Student: How does a binder grip a helical surface where greasy side chains lie among charged ones, many of them glutamates? It has to cover hydrocarbon without stranding charges away from water. Our target is the exodeoxyribonuclease 7 small subunit from Myxococcia.

Its sequence is: MGQHQSPQTFDESTASFEQVLERLQGVVERLESGELKLEESLAAFEEGIRLARAGERRLDEVERRVEQLLSSGDTLETRALVEKEP

The starting minibinder, 70 residues long, is: SELERVKREVRETLAKIEEILRELAETVARASGGPEIEELFRKLAEFSRYFREFIRLVEEDHRLILARLQ

A model of the two together, with the target as the first chain:
Amino acid sequence: MGQHQSPQTFDESTASFEQVLERLQGVVERLESGELKLEESLAAFEEGIRLARAGERRLDEVERRVEQLLSSGDTLETRALVEKEP
Amino acid sequence: SELERVKREVRETLAKIEEILRELAETVARASGGPEIEELFRKLAEFSRYFREFIRLVEEDHRLILARLQ
Repeated sequence: MGQHQSPQTFDESTASFEQVLERLQGVVERLESGELKLEESLAAFEEGIRLARAGERRLDEVERRVEQLLSSGDTLETRALVEKEP
Repeated sequence: SELERVKREVRETLAKIEEILRELAETVARASGGPEIEELFRKLAEFSRYFREFIRLVEEDHRLILARLQ
């Protein structure tokens, strides 16, 4: 309980959807606090963008997993929809 | 569908956030004193609002996706 979960660098590429959102909420809170200096605000913006992009990618991954689960006996329909995109 | 609408809103909100960042980068490049710094903080507030909306939409999108398993 008194132990930290992650001692170091937050890696957006491996973080869960929930971890990404919690981190993004923290970025927003820091930006809204009015306590950041200009350079810190810019760094927080850049982190926020990376987290937002990671969150969008995690959603796509979650949706793909859900589609696979729902179509475990119906793979051809899923492929047809994907392949029709120009 | 509700899921497709929320996914579209997620993408649109992210695109808006990226646009604001581009404007912020331009403002920082021009910054020479207090008026530009004040403009930057106003844009920070706008940016935070769009991030909060993005979080709400992403949570809704996630919930709708998982609901398909039910």

Tutor: Bear in mind that both structures and outcomes are computed, so a prediction decides each comparison, not an assay. Each variant edits the binder and is compared with the baseline, the best design so far.

Student: The start has no reliable pose, so I can't say what I55, on the binder's second helix, touches. True or false: I55R strengthens binding?

Tutor: False; predicted binding gets weaker. This variant has no reliable pose either, so contacts can't explain the loss. I55 stays.

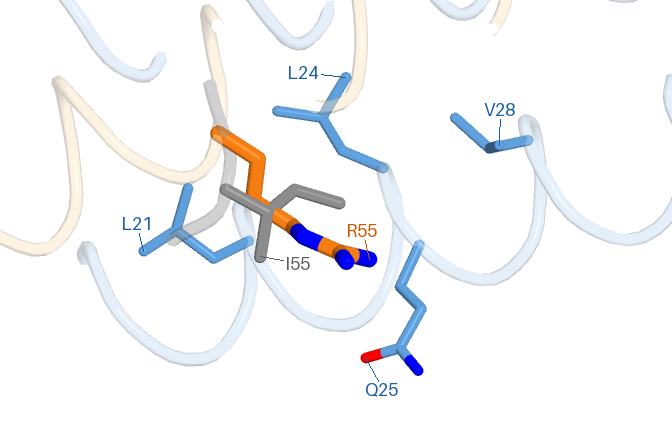
I55R with target L21, L24, Q25 and V28; close-ups show the old side chain in gray, the new one in orange and target residues in blue. Dashes in these pictures mark polar contacts in a single prediction; the discussion ignores those that don't recur across predictions.

Student: K7, on the first helix, also has no assignable partners. Would the K7I variant outcompete the baseline?

Tutor: No, it is predicted to lose. Its placement remains uncertain. Removing a positive charge may be unhelpful against an acidic target, but that is conjecture.

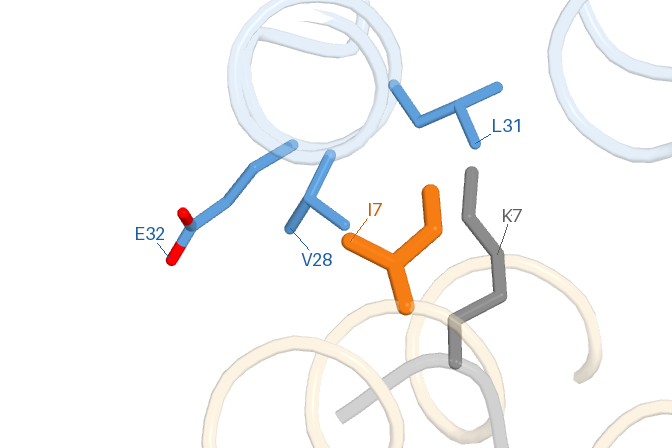
K7I, with the old binder laid onto the new pose, beside target V28, L31 and E32.

Student: L40 is on the second helix, its contacts likewise unknown. What does L40I do to the strength of the complex?

Tutor: It strengthens it in the prediction, and becomes the baseline. A credible pose appears, with I40 against target L38. Moving the side chain's branch nearer the backbone may improve the fit, though there are no earlier contacts to compare.

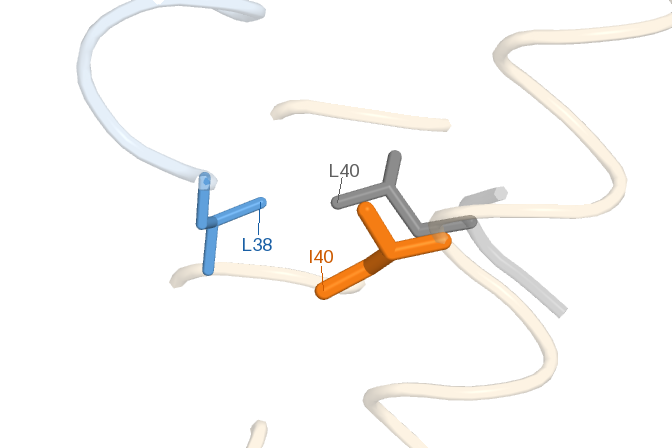
L40I beside target L38.

Student: Binder F51, midway along that helix, nestles among target L24, V28, G48 and I49. Can the F51H variant out-bind the baseline?

Tutor: No, it is predicted to fall short, and the pose becomes unreliable. Histidine's smaller, more polar ring probably suits this hydrophobic patch poorly.

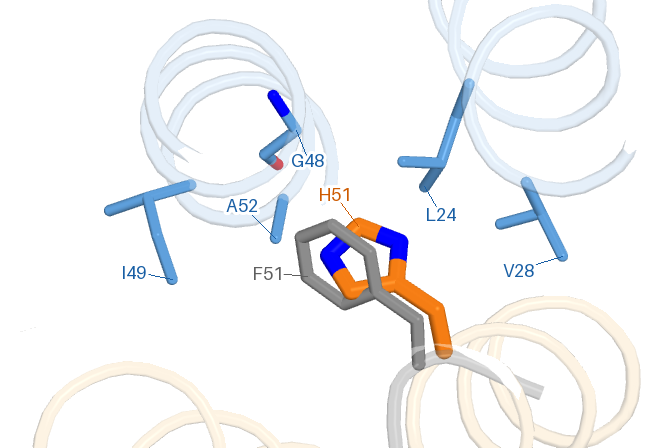
F51H with target L24, V28, G48, I49 and A52.

Student: A turn earlier, binder S48 touches target E32. Should S48Y be avoided?

Tutor: Yes, predicted binding drops. The binder again lacks a dependable placement, perhaps because tyrosine's bulky, rigid ring is hard to fit here.

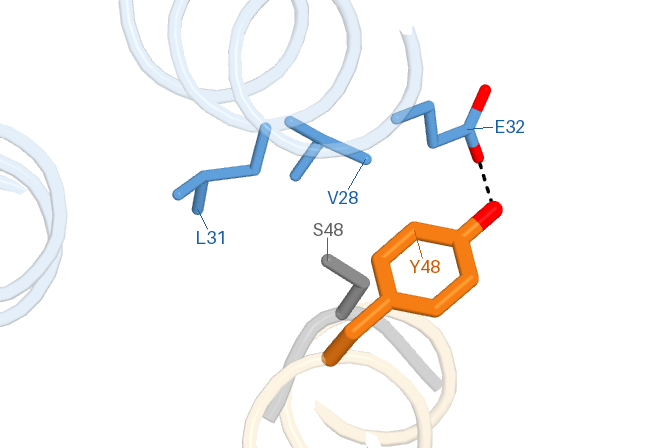
S48Y with target V28, L31 and E32.

Student: Further along the second helix, V58 meets target F17, L21 and L59. Is binding lower or higher after V58Q?

Tutor: Neither; it is computed to be essentially the same. Glutamine keeps target F17 and L59 but loses L21, while target E56 trades a salt bridge with binder R11 for contact with binder V10. Glutamine's methylenes may partly stand in for valine. A tie leaves the baseline unchanged.

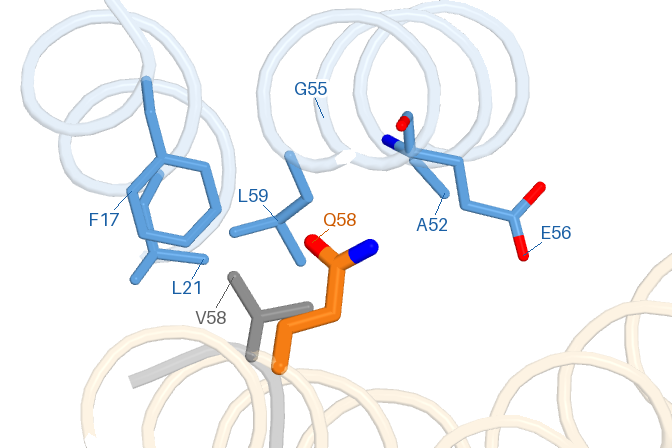
V58Q amid target F17, L21, A52, G55, E56 and L59.

Student: One turn on, binder D61 rests against target L59. True or false: D61E strengthens binding?

Tutor: True, predicted binding improves, making L40I+D61E the baseline. E61 still touches target L59, and binder R52 gains contact with target E32. The extra methylene might help packing, but E61 also approaches the like-charged target E63, so the contacts offer no clean explanation.

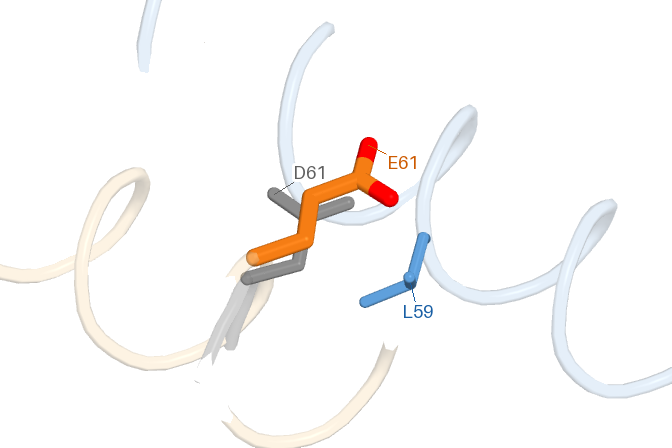
D61E beside target L59.

Student: Its neighbor H62 lies against target F17 and L59. Would the H62S variant outcompete the baseline?

Tutor: No, it would be expected to lose. Serine retains target F17 but no longer reaches L59, suggesting that this position needs enough bulk to span both.

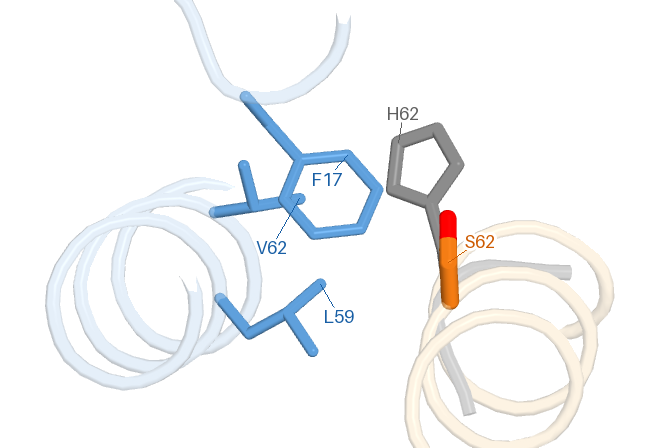
H62S with target F17, L59 and V62.

Student: F47, also on the second helix, makes no consistent contact with the target. What does F47G do to the strength of the complex?

Tutor: It is predicted to strengthen it greatly, so the baseline becomes L40I+F47G+D61E. G47 only grazes target F45, and binder V10 gains contact with target E56. That hardly explains so large a gain. Removing the ring may let the helices settle against the target, outweighing glycine's usual cost in a helix.

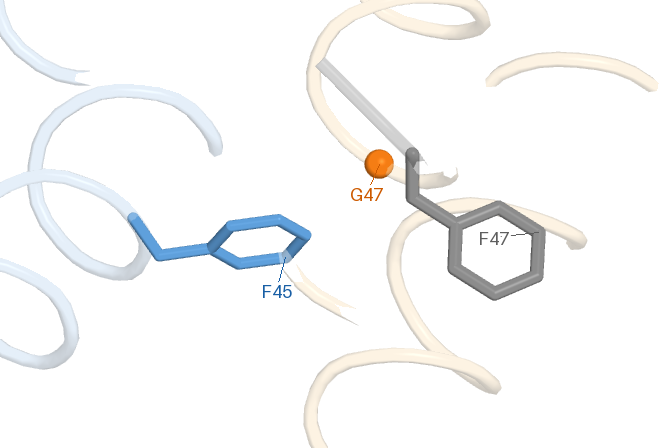
F47G beside target F45.

Student: Binder S48 still touches target E32. Can the S48L variant out-bind this baseline?

Tutor: No, the prediction is a tie. Leucine reaches target V28 and L31 as well as E32, and binder I55 gains target L21. However, binder F51 loses target L31, binder V58 loses target L21, and binder E4 nears the like-charged target E63. These changes may cancel. Leucine seems easier to accommodate than tyrosine, although the baselines differ.

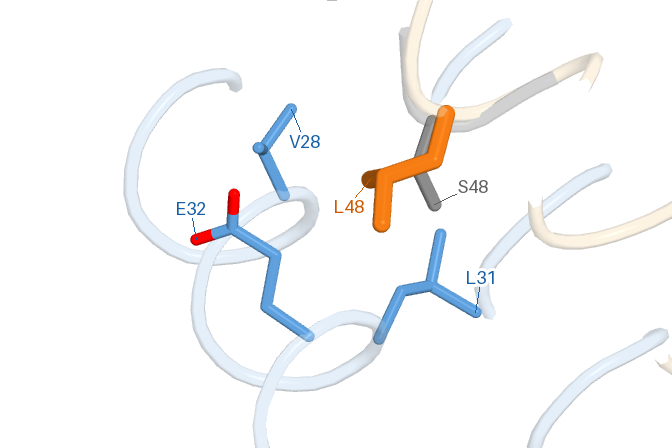
S48L with target V28, L31 and E32.

Student: Binder I40 sits against target L38. Should the reversal, I40L, be avoided?

Tutor: Not necessarily; it's predicted to be neutral. Leucine also touches target L38, now joined by binder F41, while some other contacts shift. Isoleucine's earlier advantage apparently depends on the rest of the binder. I40 stays.

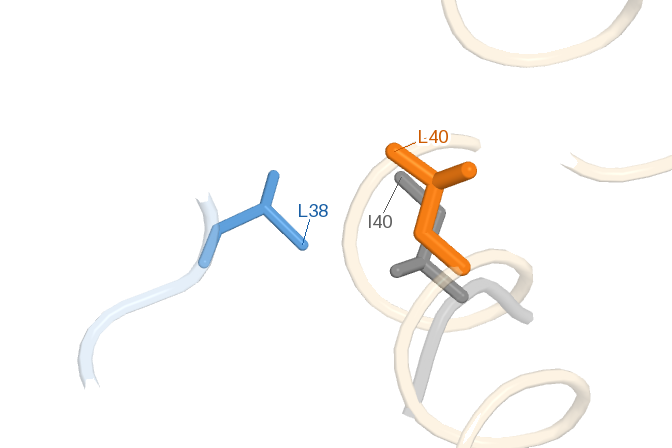
I40L beside target L38.

Student: On the first helix, R11 only brushes target E56. Is binding lower or higher after R11H?

Tutor: Neither; modelled binding is about the same. Histidine forms a hydrogen bond to target E56, but that may simply replace bonds both groups would make with water.

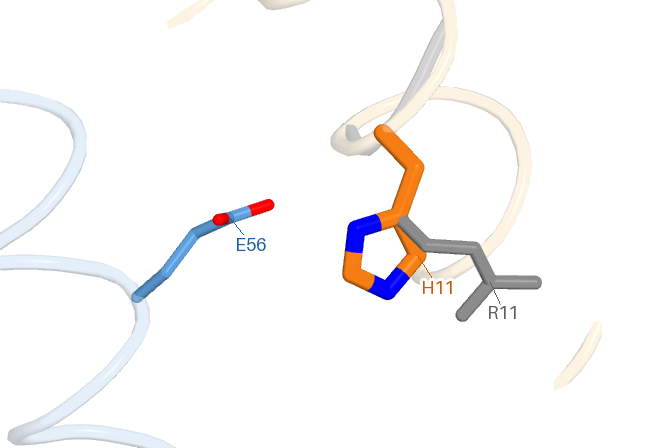
R11H beside target E56.

Student: From that same glancing arginine contact, true or false: R11E strengthens binding?

Tutor: False; predicted binding is essentially unchanged. Glutamate also just skims target E56. Tolerance of a reversed charge suggests this position contributes little.

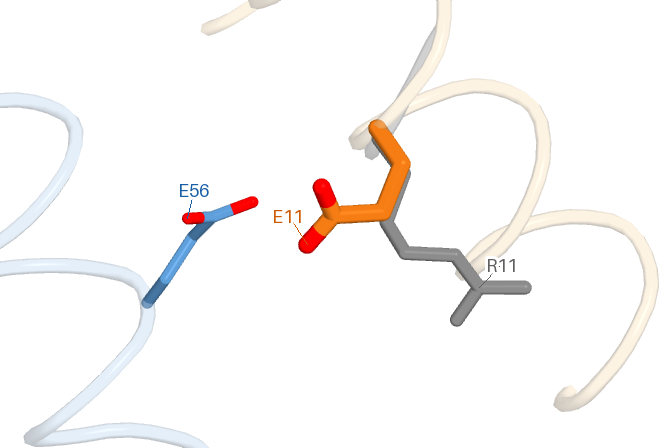
R11E beside target E56.

Student: Back on the second helix, I55 now contacts target L24 and Q25. Would the I55L variant outcompete the baseline?

Tutor: Plausibly not; the predictions look evenly matched. Leucine keeps both partners. Together with arginine's poorer result in the starting design, that suggests hydrophobic character matters more here than branching.

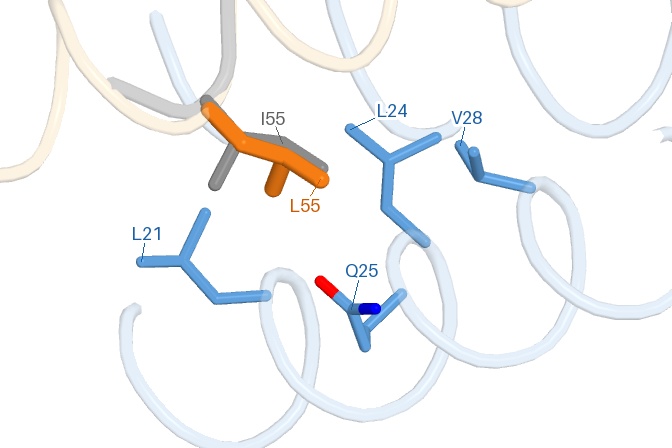
I55L with target L21, L24, Q25 and V28.

Student: Binder E61 touches target L59, close to the target's acidic D60 and E63. What does reverting it, E61D, do to the strength of the complex?

Tutor: Nothing notable in the prediction. Aspartate keeps target L59 without those close like charges. Elsewhere, binder R11 gains a salt bridge to target E56 and binder F41 meets target L38, while binder V10 and E18 lose packing contacts. Glutamate's earlier benefit seems to depend on context, but E61 stays.

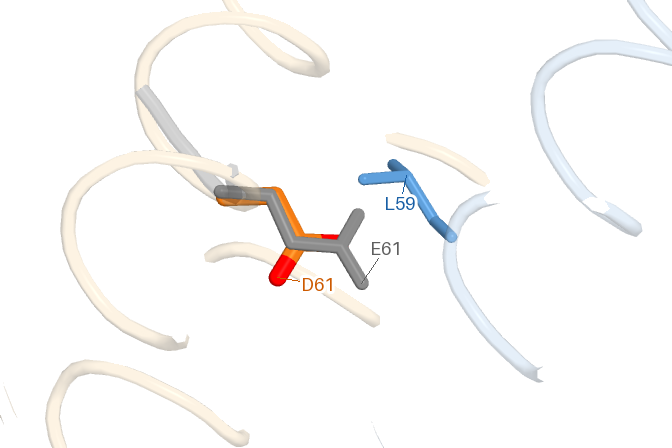
E61D beside target L59.

Student: Near the second helix's end, R68 forms a salt bridge with target E67 and leans on target L70. Can the R68Q variant out-bind the baseline?

Tutor: No, it is expected to tie. Glutamine loses the bridge and only lightly touches target V66 and L70. That ion pair may be worth little in water, or contact shifts elsewhere may compensate.

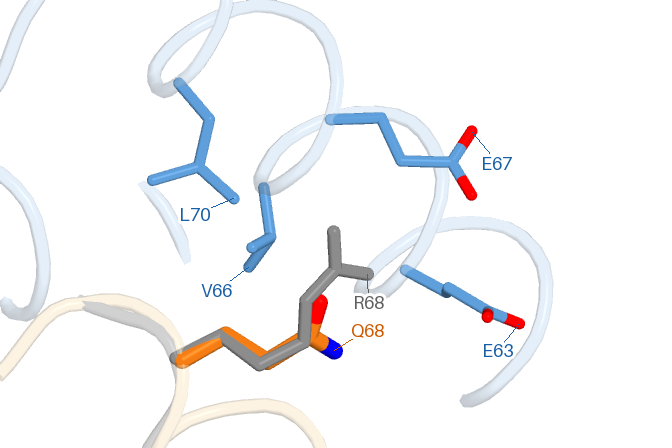
R68Q with target E63, V66, E67 and L70.

Student: Next door, binder L69 contacts target V66, L70, T78 and R79. Should L69I be avoided?

Tutor: Not necessarily; the computed effect is neutral. Isoleucine keeps target V66 and L70 while giving up T78 and R79, so the latter two contacts appear dispensable.

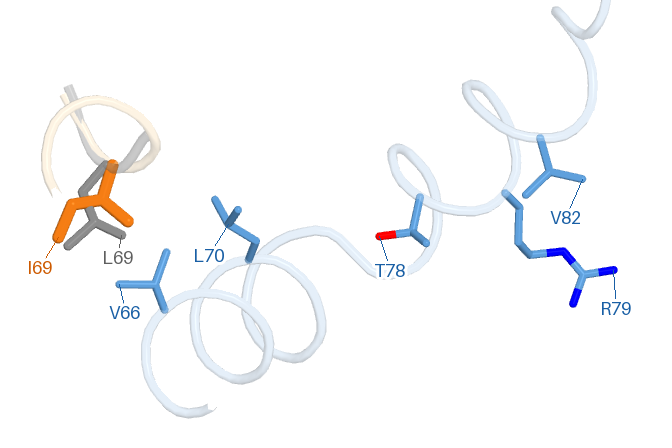
L69I with target V66, L70, T78, R79 and V82.

Student: Which design comes out best overall?

Tutor: L40I+F47G+D61E, which has a confidently modelled interface and is predicted to bind far better than the start.

Its sequence is: SELERVKREVRETLAKIEEILRELAETVARASGGPEIEEIFRKLAEGSRYFREFIRLVEEEHRLILARLQ

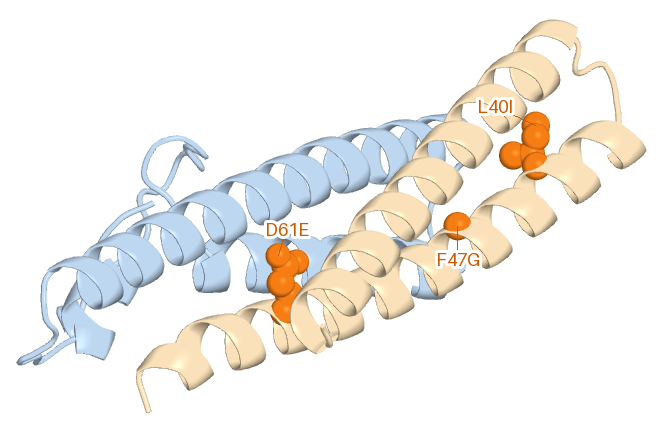
The whole final complex, with the target pale blue, the binder pale orange and the changes at binder positions 40, 47 and 61 as orange spheres.

Student: So what does this target want from a binder?

Tutor: The predictions favor a long hydrophobic face bordered by charges. On the binder's second helix, they favor phenylalanine at 51 for the patch around target L24, V28 and I49, an aliphatic residue at 55, and a side chain at 62 large enough to span target F17 and L59. Binder F54, V58, I65 and L69 extend that face.

On the first helix, binder I17, I20, L21, L24 and V28 together cover target L42, F45 and I49. Salt bridges join binder K7, E18 and R52 to target E63, R53 and E32, respectively. Of these binder residues, only K7 is probed by a variant, and lysine fares better than isoleucine.

The largest predicted gain comes from glycine in place of phenylalanine at 47, opposite target F45. I40 and E61 help when introduced, though each can later be reverted alone without clear cost, and positions 11, 58, 68 and 69 tolerate the edits tried. The predictions favor avoiding large aromatic rings at 47 and 48, a polar ring at 51, arginine at 55 and a side chain as short as serine at 62.